Researcher: The target is a transcriptional regulator from Pseudomonadota.

Target sequence: MSNSLYMKNKNIRKNSPVPLKECGVFSAADLVGDKWTLLILREAFYGIVRFDDIRVDLNIPRSVLTNRLKKLVANNIMYREPYREDNSRTRYLYMLTPQGASLAPVIIALMQWGDHYIKKGNSPLTLLHKESGEQLKVAIVRENAEDVSLTDISININE

Starting minibinder: MKGFLKKKWSPELEAQALAVLLMFKVLIKDGKITEEQRERMERELDEKLKKAKSEEEAERLLEEARRELRRKYFGGGEDED

The two are predicted to dock like this:
């Protein structure tokens, strides 16, 4: 790997160095990169998984929510979990699969970026390490750095 | 889950553990379990995982936990008590 940003390339590239369809950002964005899908995932991380609860909380059109949930289930980001209340028809919870749960750092990074640059540092939530109580953030770290497990993160509502 | 923090569990295994914790969160919101019950269930799972000798064993424990939660609280029969 080069230790310098300087490249001895006399030709100006007109395209990126990685073809679009070979890029993980392209694949991820194609799957979850729209506003409503990101917010639906956010809801699931808060435990809001019933269709009508998601719809009301996000004020998202019913047809859009149906379409997005169908896509998430079809791509193994979420799954449907049947439930029944009283004598009503079988309904479904939309639960995160392990693959879907692994998107937590992505949602957190978006939240922290938005809090910092758009909300001007006014964060309604703080992520805390469960054991130590230390505040947490998403960052690029060295390969050998100790990570905080996603299972050891708690959410604190700032007052 | 402290036992997880001291080991180099794969990202996939941590994602599976998080999925279980998210099931607990849903159960709390639905009023199916109390916060005290959630804490106990999480501790019991954590204790089992600390004893796991491999990622394969930890994966089986997590799958069993998911299956048990689904049986008792999700789509289950009338014997949920």
């Amino acid at each position: 790997m080069s230790n310098s940003l300087y490249m001895k390339n006399k030709n100006i590239r007109k395209n990126s160095p990685v073809p679009l369809k070979e890029c993980g950002v392209f694949s991820a964005a194609d799957l979850v990169g729209d506003k409503w899908t990101l917010l639906i995932l956010r809801e699931a991380f808060y435990g809001i998984v019933r269709f009508d609860d998601i719809r009301v909380d996000l004020n998202i059109p019913r047809s859009v929510l149906t379409n997005r949930l169908k896509k998430l289930v079809a791509n193994n980001i979420m799954y449907r979990e049947p439930y029944r209340e009283d004598n009503s028809r079988t309904r479904y919870l939309y639960m995160l699969t392990p693959q879907g749960a692994s998107l937590a750092p992505v949602i957190i990074a978006l939240m922290q970026w938005g809090d910092h640059y758009i909300k001007k540092g006014n964060s309604p939530l703080t992520l805390l390490h469960k054991e130590s109580g230390e505040q947490l953030k998403v960052a690029i770290v060295r390969e050998n750095a100790e990570d905080v497990s996603l299972t050891d993160i708690s959410i604190n509502i700032n007052e | 889950m402290k036992g997880f923090l001291k080991k180099k569990w794969s990202p996939e295994l941590e994602a599976q553990a998080l999925a279980v914790l998210l099931m607990f969160k849903v159960l709390i919101k639905d009023g199916k379990i109390t916060e005290e019950q959630r804490e106990r269930m999480e501790r019991e799972l954590d204790e089992k995982l600390k004893k796991a000798k491999s990622e394969e064993e930890a994966e089986r424990l997590l799958e069993e936990a998911r299956r048990e939660l689904r049986r008792k609280y999700f789509g289950g029969g009338e014997d949920e008590d």

Modeller: All structures and binding effects here are computed predictions, not experimental findings.

Researcher: With the starting binder as the template, the first variant carries L5Q and E14L. Loop residue L5 grazes the target's S149, and E14, in helix 1, rests against it. What happens?

Modeller: It scores far below the template, which stays. The variant has no reliable pose to inspect. Leucine cannot hydrogen-bond to a serine hydroxyl as glutamate can, which may matter, but the two swaps are not separated.

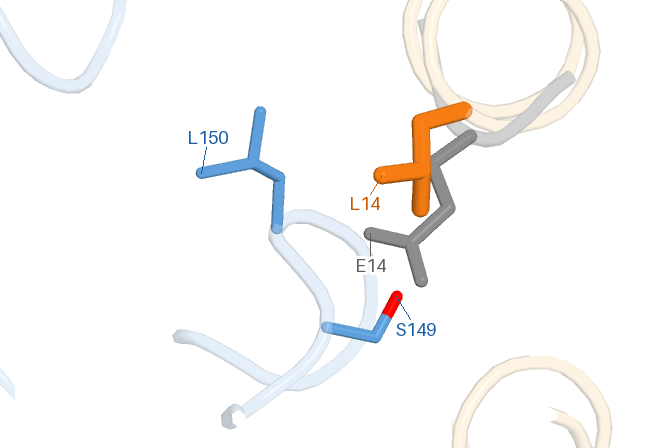
E14L beside target S149 and L150, overlaid on the template's pose, with the old side chain gray, the new one orange and target residues blue. These views use one predicted model apiece and draw its polar contacts as dashes; only those that persist from model to model count as bonds in the text.

Researcher: What about E12L with F74M? E12 brushes target P98, while F74, in helix 3, lies against target E81, L93 and M95.

Modeller: Predicted binding is greatly reduced, and the binder's placement becomes uncertain. A flexible methionine may cover that patch less well than a broad, rigid ring, though E12L could also contribute.

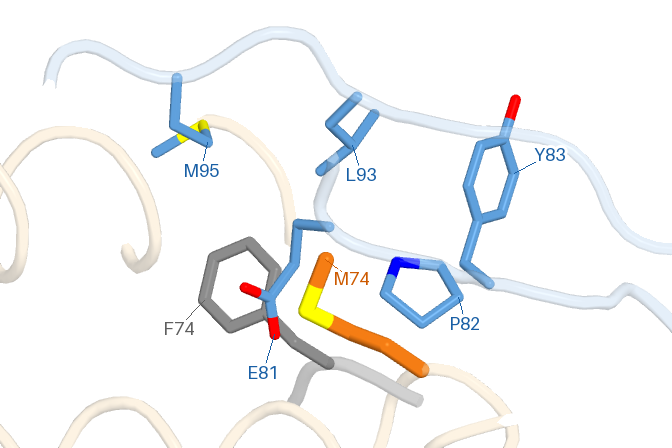
F74M with target E81, L93 and M95.

Researcher: Take L5Y, A15G and R70Q. L5 skims target S149, A15 sits against target P98 and S102, and R70 forms a salt bridge with target E81.

Modeller: The predicted effect is strongly negative, with no dependable pose. Glycine tends to loosen a helix, and glutamine lacks the charge for a salt bridge, so there are several plausible causes.

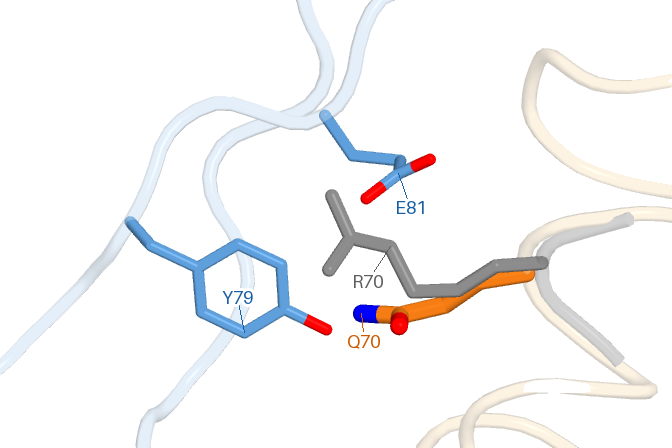
R70Q near target Y79 and E81, overlaid on the template's pose.

Researcher: And M1E with L21D? M1 lightly touches target T151 and D152, and L21, in helix 1, leans on that same T151.

Modeller: This variant is inferior by the score and cannot be placed with confidence. Aspartate may be too short and polar to replace leucine against threonine, and a glutamate near target D152 could be repelled.

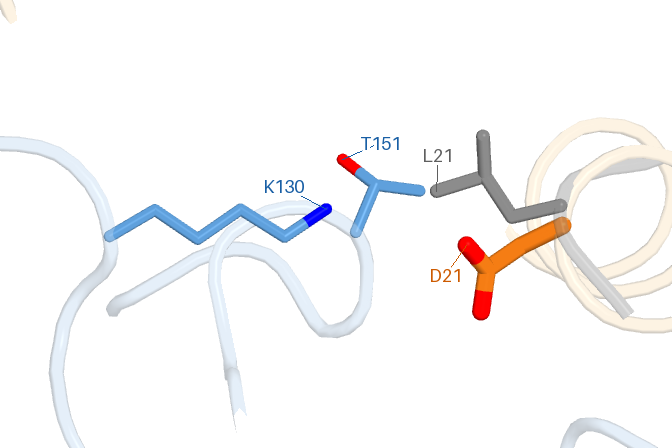
L21D near target K130 and T151, overlaid on the template's pose.

Researcher: How do L21M and M23Q fare? L21 contacts target T151, and M23, also in helix 1, contacts target M95.

Modeller: Predicted binding is improved, and this becomes the template. M21 keeps the packing against target T151, while Q23 only grazes target Y79 and M95. Methionine preserves a nonpolar surface, and position 23 apparently needs no close packing, but these contacts do not explain the gain.

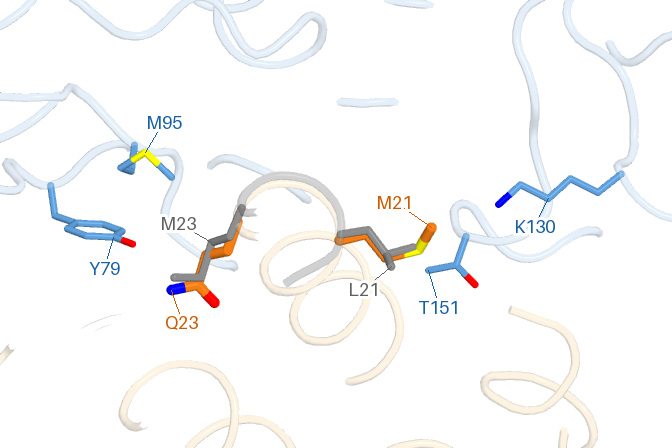
L21M and M23Q with target Y79, M95, K130 and T151.

Researcher: Next are E14Y and K25I. In this template, E14 hydrogen-bonds to target S149 and the backbone of target L150. K25, in helix 1, lies along target Y46 and G47.

Modeller: The pair is predicted to weaken binding sharply, and no trustworthy pose emerges. Tyrosine may be too bulky to reproduce glutamate's hydrogen bonds, while isoleucine, branched close to the backbone, may fit awkwardly.

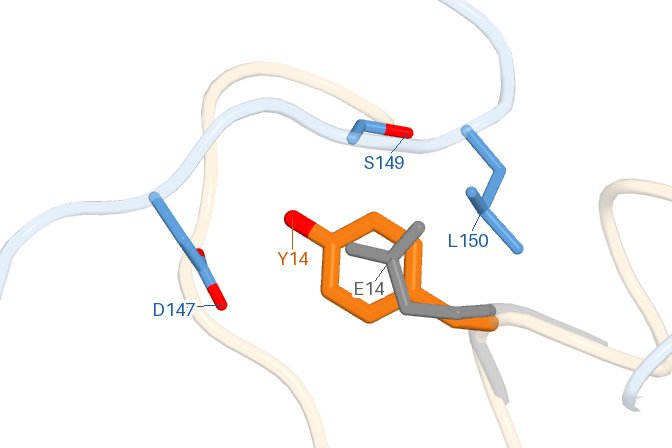
E14Y near target D147, S149 and L150, overlaid on the template's pose.

Researcher: Consider E14M with V26A. E14 has those bonds to target S149 and L150, and V26, in helix 1, nestles against target V49 and M95.

Modeller: It is far inferior by the score, with its docking unresolved. Methionine is a poor hydrogen-bond partner, and alanine would leave less nonpolar bulk against the target. Either loss could be responsible.

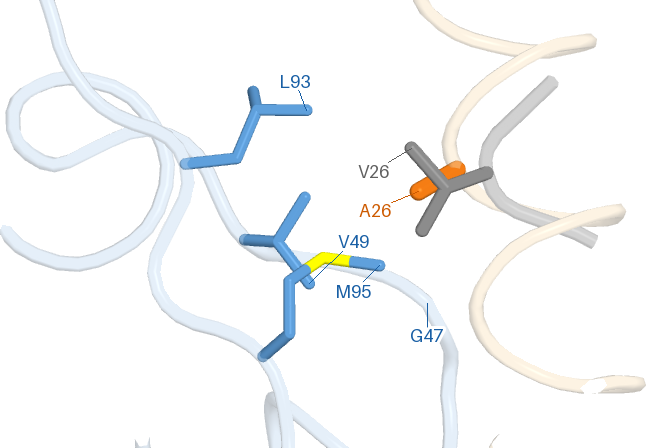
V26A with target G47, V49, L93 and M95.

Researcher: What of L5N and E14H? L5 now has no stable contact, and E14 still bonds to target S149 and L150.

Modeller: Predicted binding is essentially unchanged, so the template stays. N5 remains free, and H14 keeps the bond to target S149 but not the one to L150. Binder K6 gains a hydrogen bond to target T151 and a salt bridge with D152, while binder K7 meets target E146. A compact polar ring seems acceptable at 14, although these loop contacts may be compensating.

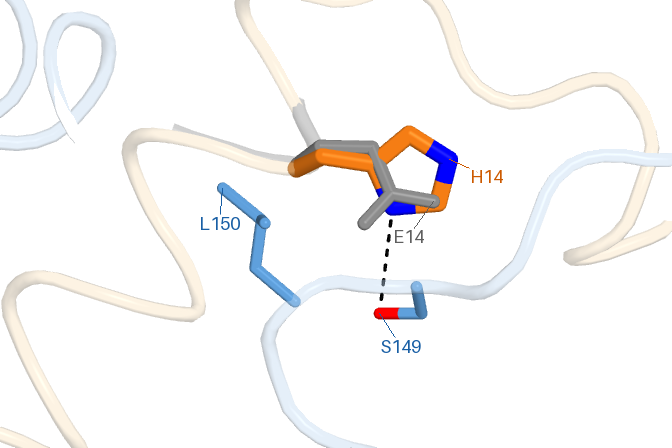
E14H with target S149 and L150.

Researcher: Now L5Q, V26K and G75R. L5 has no lasting contact, V26 rests on target V49 and M95, and loop residue G75 just reaches target E81 and P82.

Modeller: The predicted effect is heavily negative, and the pose is uncertain. Lysine would bring a charge onto a nonpolar patch near target R50, a likely cost, though losing the flexible glycine could also matter.

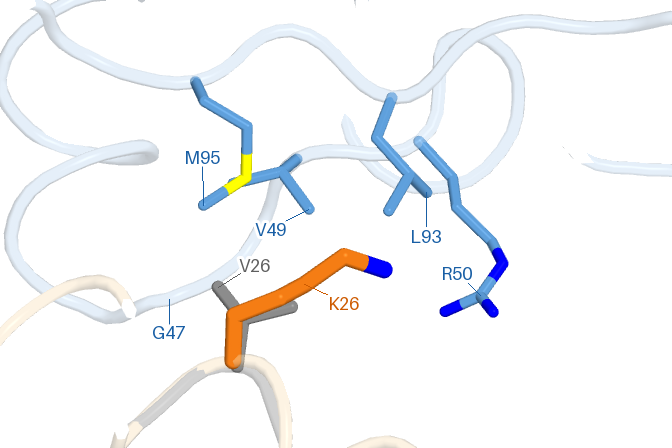
V26K near target V49, R50 and M95, overlaid on the template's pose.

Researcher: What do L18F and A19D do? Both are in helix 1, with L18 against target A101 and L150, and A19 against target P98.

Modeller: The variant scores below the template. F18 additionally reaches target F45 and A104, D19 stays on P98, and binder Q23 settles against M95. However, binder E14 loses its bond to target L150, binder L22 leaves target L96, and binder R70 leaves target Y79. The larger ring may displace the helix, or aspartate may suit the nonpolar proline poorly.

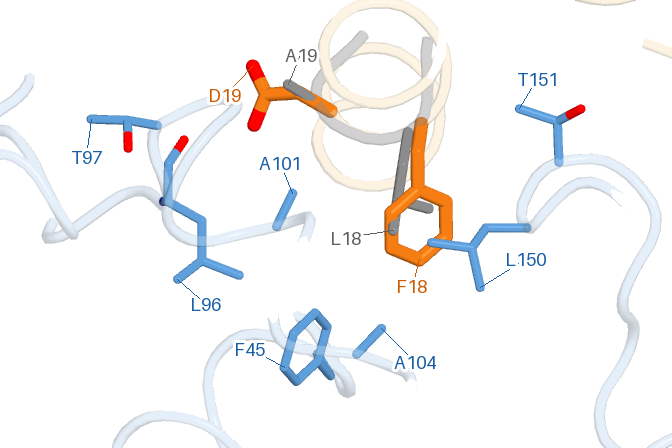
L18F and A19D with target F45, L96, A101, A104 and L150.

Researcher: And L22F with D30S? In helix 1, L22 sits against target F45 and L96, and D30 forms a salt bridge with target R50.

Modeller: The predicted effect is about neutral, and neither swap is kept. F22 retains leucine's partners and adds target A101, while S30 has no steady contact. Extra packing might offset the lost salt bridge, or both changes might matter little.

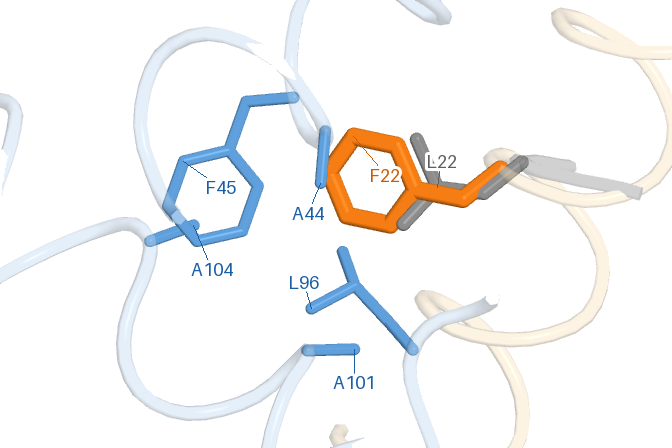
L22F with target F45, L96 and A101.

Researcher: Another variant pairs K29L with F74K. K29, in helix 1, touches target G47, and F74 covers target E81, L93 and M95.

Modeller: Predicted binding is much reduced. L29 still touches target G47, but K74 keeps only E81, and binder E14 loses its bond to target L150. Giving up the ring's contact with target L93 and M95 is a likely cause, consistent with the F74M variant, though neither isolates it.

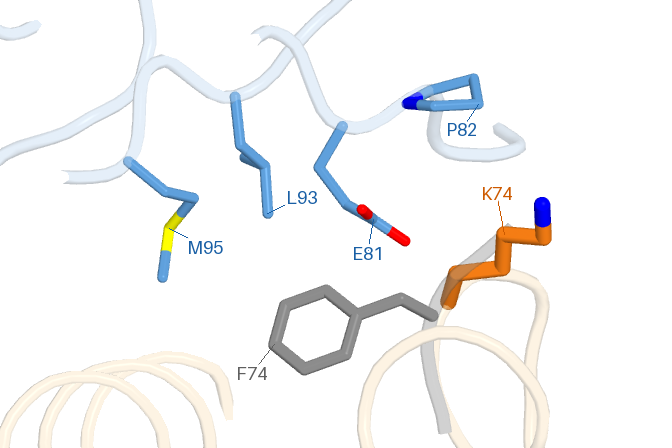
F74K with target E81, L93 and M95.

Researcher: What about D30E and A58V? D30 pairs with target R50, while A58, in helix 3, has no regular target contact.

Modeller: This variant is superior by the score, and both swaps enter the template. E30 keeps the salt bridge, and V58 stays off the interface. Glutamate's longer reach and greater helix preference may help, but an effect of valine on the binder's own fold is also possible.

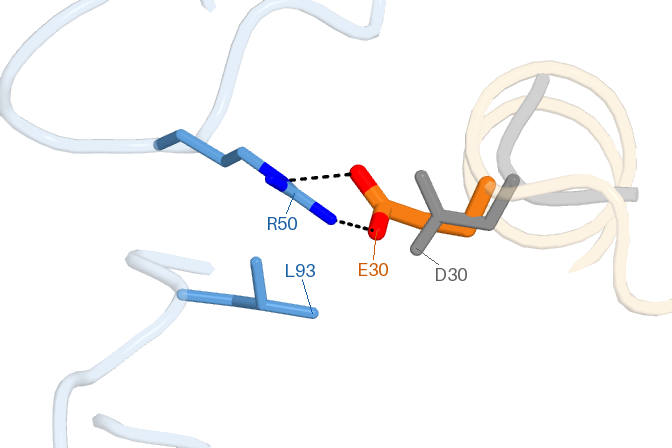
D30E with target R50 and L93.

Researcher: Then K25L, K29R and M41I. K25 lies along target Y46 and G47 and hydrogen-bonds to the backbone of target F45. K29 touches target G47, and M41, in helix 2, has no stable target contact.

Modeller: Together they are predicted to strengthen binding, and all are carried forward. L25 keeps the packing without the hydrogen bond, R29 adds a bond to the backbone of target G47, and I41 stays clear. Leucine plausibly suits the tyrosine's surface, and it fits helices better than the isoleucine tried earlier. Arginine is a good donor for backbone carbonyls. No single swap can take the credit.

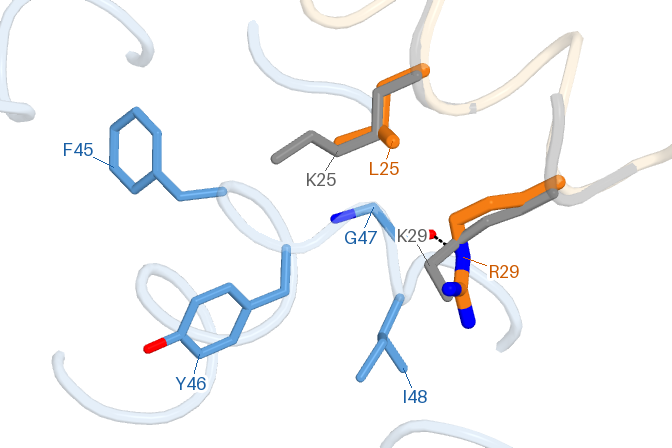
K25L and K29R with target F45, Y46 and G47.

Researcher: How about Q16H, E30D and L61A? Q16 rests on target P98. E30 pairs with target R50 and now also touches L93. L61, in helix 3, has no steady target contact.

Modeller: The result scores far below the template. H16 stays on target P98 and D30 keeps the salt bridge, but D30 loses target L93 and binder F74 loses target M95. These changes seem modest for such a drop. Shrinking L61 may disturb the binder's own packing.

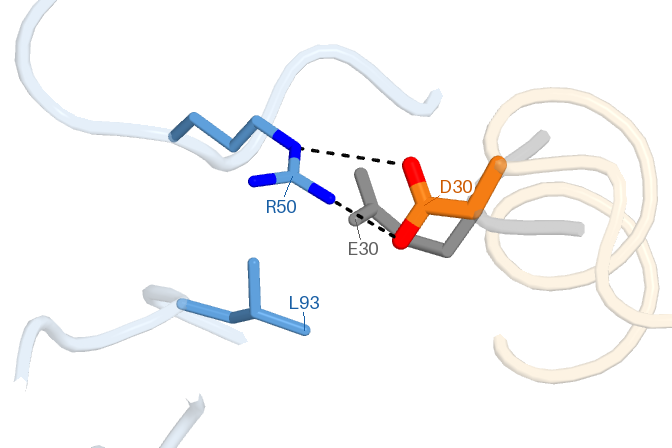
E30D with target R50 and L93.

Researcher: Take E14K, A15Y and R70Q. E14 bonds to target S149 and L150, A15 abuts target S102, and R70 touches target Y79 while pairing with E81.

Modeller: Predicted binding is severely reduced. K14 trades its hydrogen bonds for a salt bridge with target D147, Y15 spreads over target A101, S102 and L150, and Q70 hydrogen-bonds to target E81 without the charge pairing. Binder K7 gains target E146, but binder R66 loses target P98 and binder F74 loses target M95. The new contacts apparently cannot replace the old, and tyrosine may wedge the helix aside.

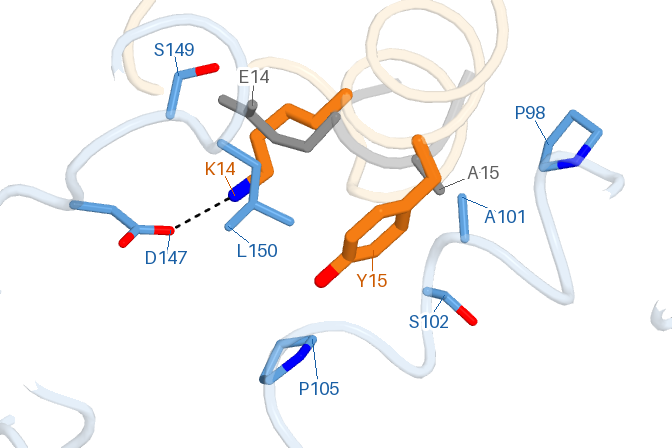
A15Y and E14K with target A101, S102, D147, S149 and L150.

Researcher: What follows from A15P, L22K and E30L? A15 meets target S102, L22 meets target F45 and L96, and E30 meets target R50 and L93.

Modeller: The predicted effect is negative. P15 touches target P98 and S102. K22 stays against target F45 and bonds to its backbone but leaves L96, and L30 only skims target R50 and L93. Lost nonpolar packing, the missing salt bridge and proline's strain on the helix could each contribute.

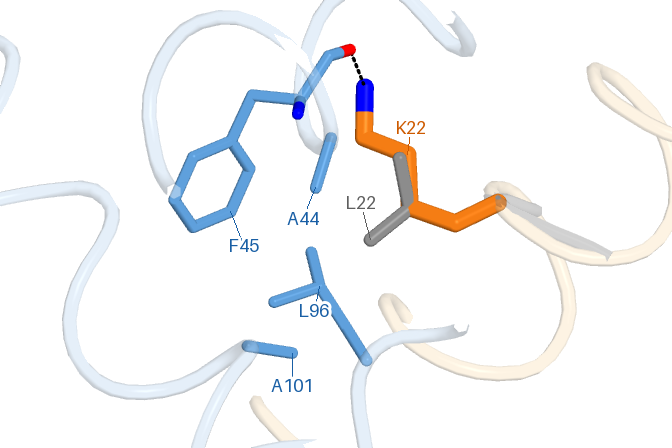
L22K with target A44, F45, L96 and A101.

Researcher: And L22N with E30D? L22 lies against target F45 and L96, and E30 pairs with target R50 beside L93.

Modeller: This one is inferior by the score, so the template stays. N22 exchanges its packing for a hydrogen bond to the backbone of target A44. D30 keeps the salt bridge but loses target L93, and binder V26 gains target G47. As with lysine, a polar bond at 22 seems a poor substitute for nonpolar contact, though the shorter acid may share the blame.

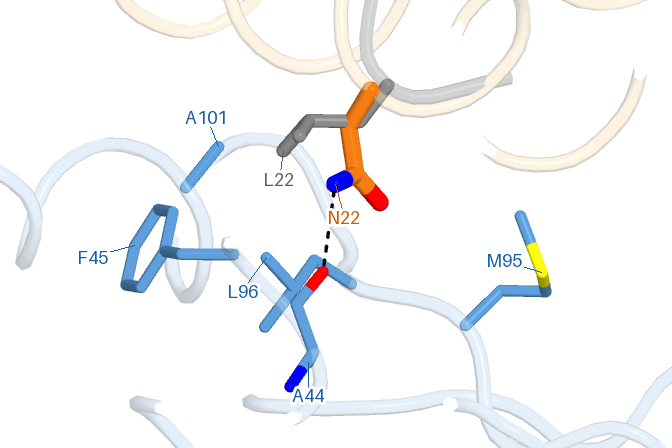
L22N with target A44, F45 and L96.

Researcher: Which design is best overall?

Modeller: The current template, carrying L21M, M23Q, K25L, K29R, D30E, M41I and A58V. It scores far above the start, and its predicted interface is confident.

Final sequence: MKGFLKKKWSPELEAQALAVMLQFLVLIREGKITEEQRERIERELDEKLKKAKSEEEVERLLEEARRELRRKYFGGGEDED

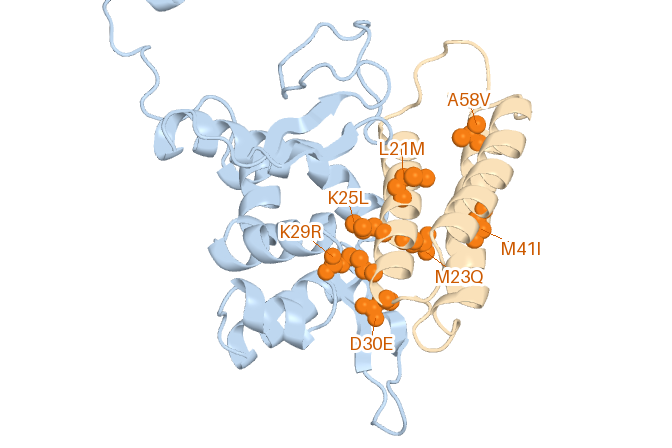
The whole final complex, with the target pale blue, the binder pale orange and side chains that differ from the start as orange spheres.

Researcher: What does this target want from a binder?

Modeller: Every variant combines swaps, so preferences at single positions are inferences. The predictions favor a nonpolar face on binder helix 1: L18 against target A101 and L150, M21 against T151, leucine or perhaps phenylalanine at 22 against F45 and L96, L25 against Y46, and V26 against V49 and M95. Alanine suits binder positions 15 and 19, facing target S102 and P98. From helix 3, the ring of F74 covers target L93 and M95.

Around that face, they favor well-placed polar groups: binder E14, or possibly histidine, bonding to target S149, binder R29 bonding to the backbone of target G47, and binder E30 and R70 pairing with target R50 and E81.

They disfavor charged or small polar residues on the nonpolar face, trimming V26, replacing F74 with a flexible chain, nonpolar or bulky residues at 14, and glycine, proline or tyrosine at 15. Extra contacts that come at the cost of existing ones generally bring no predicted gain.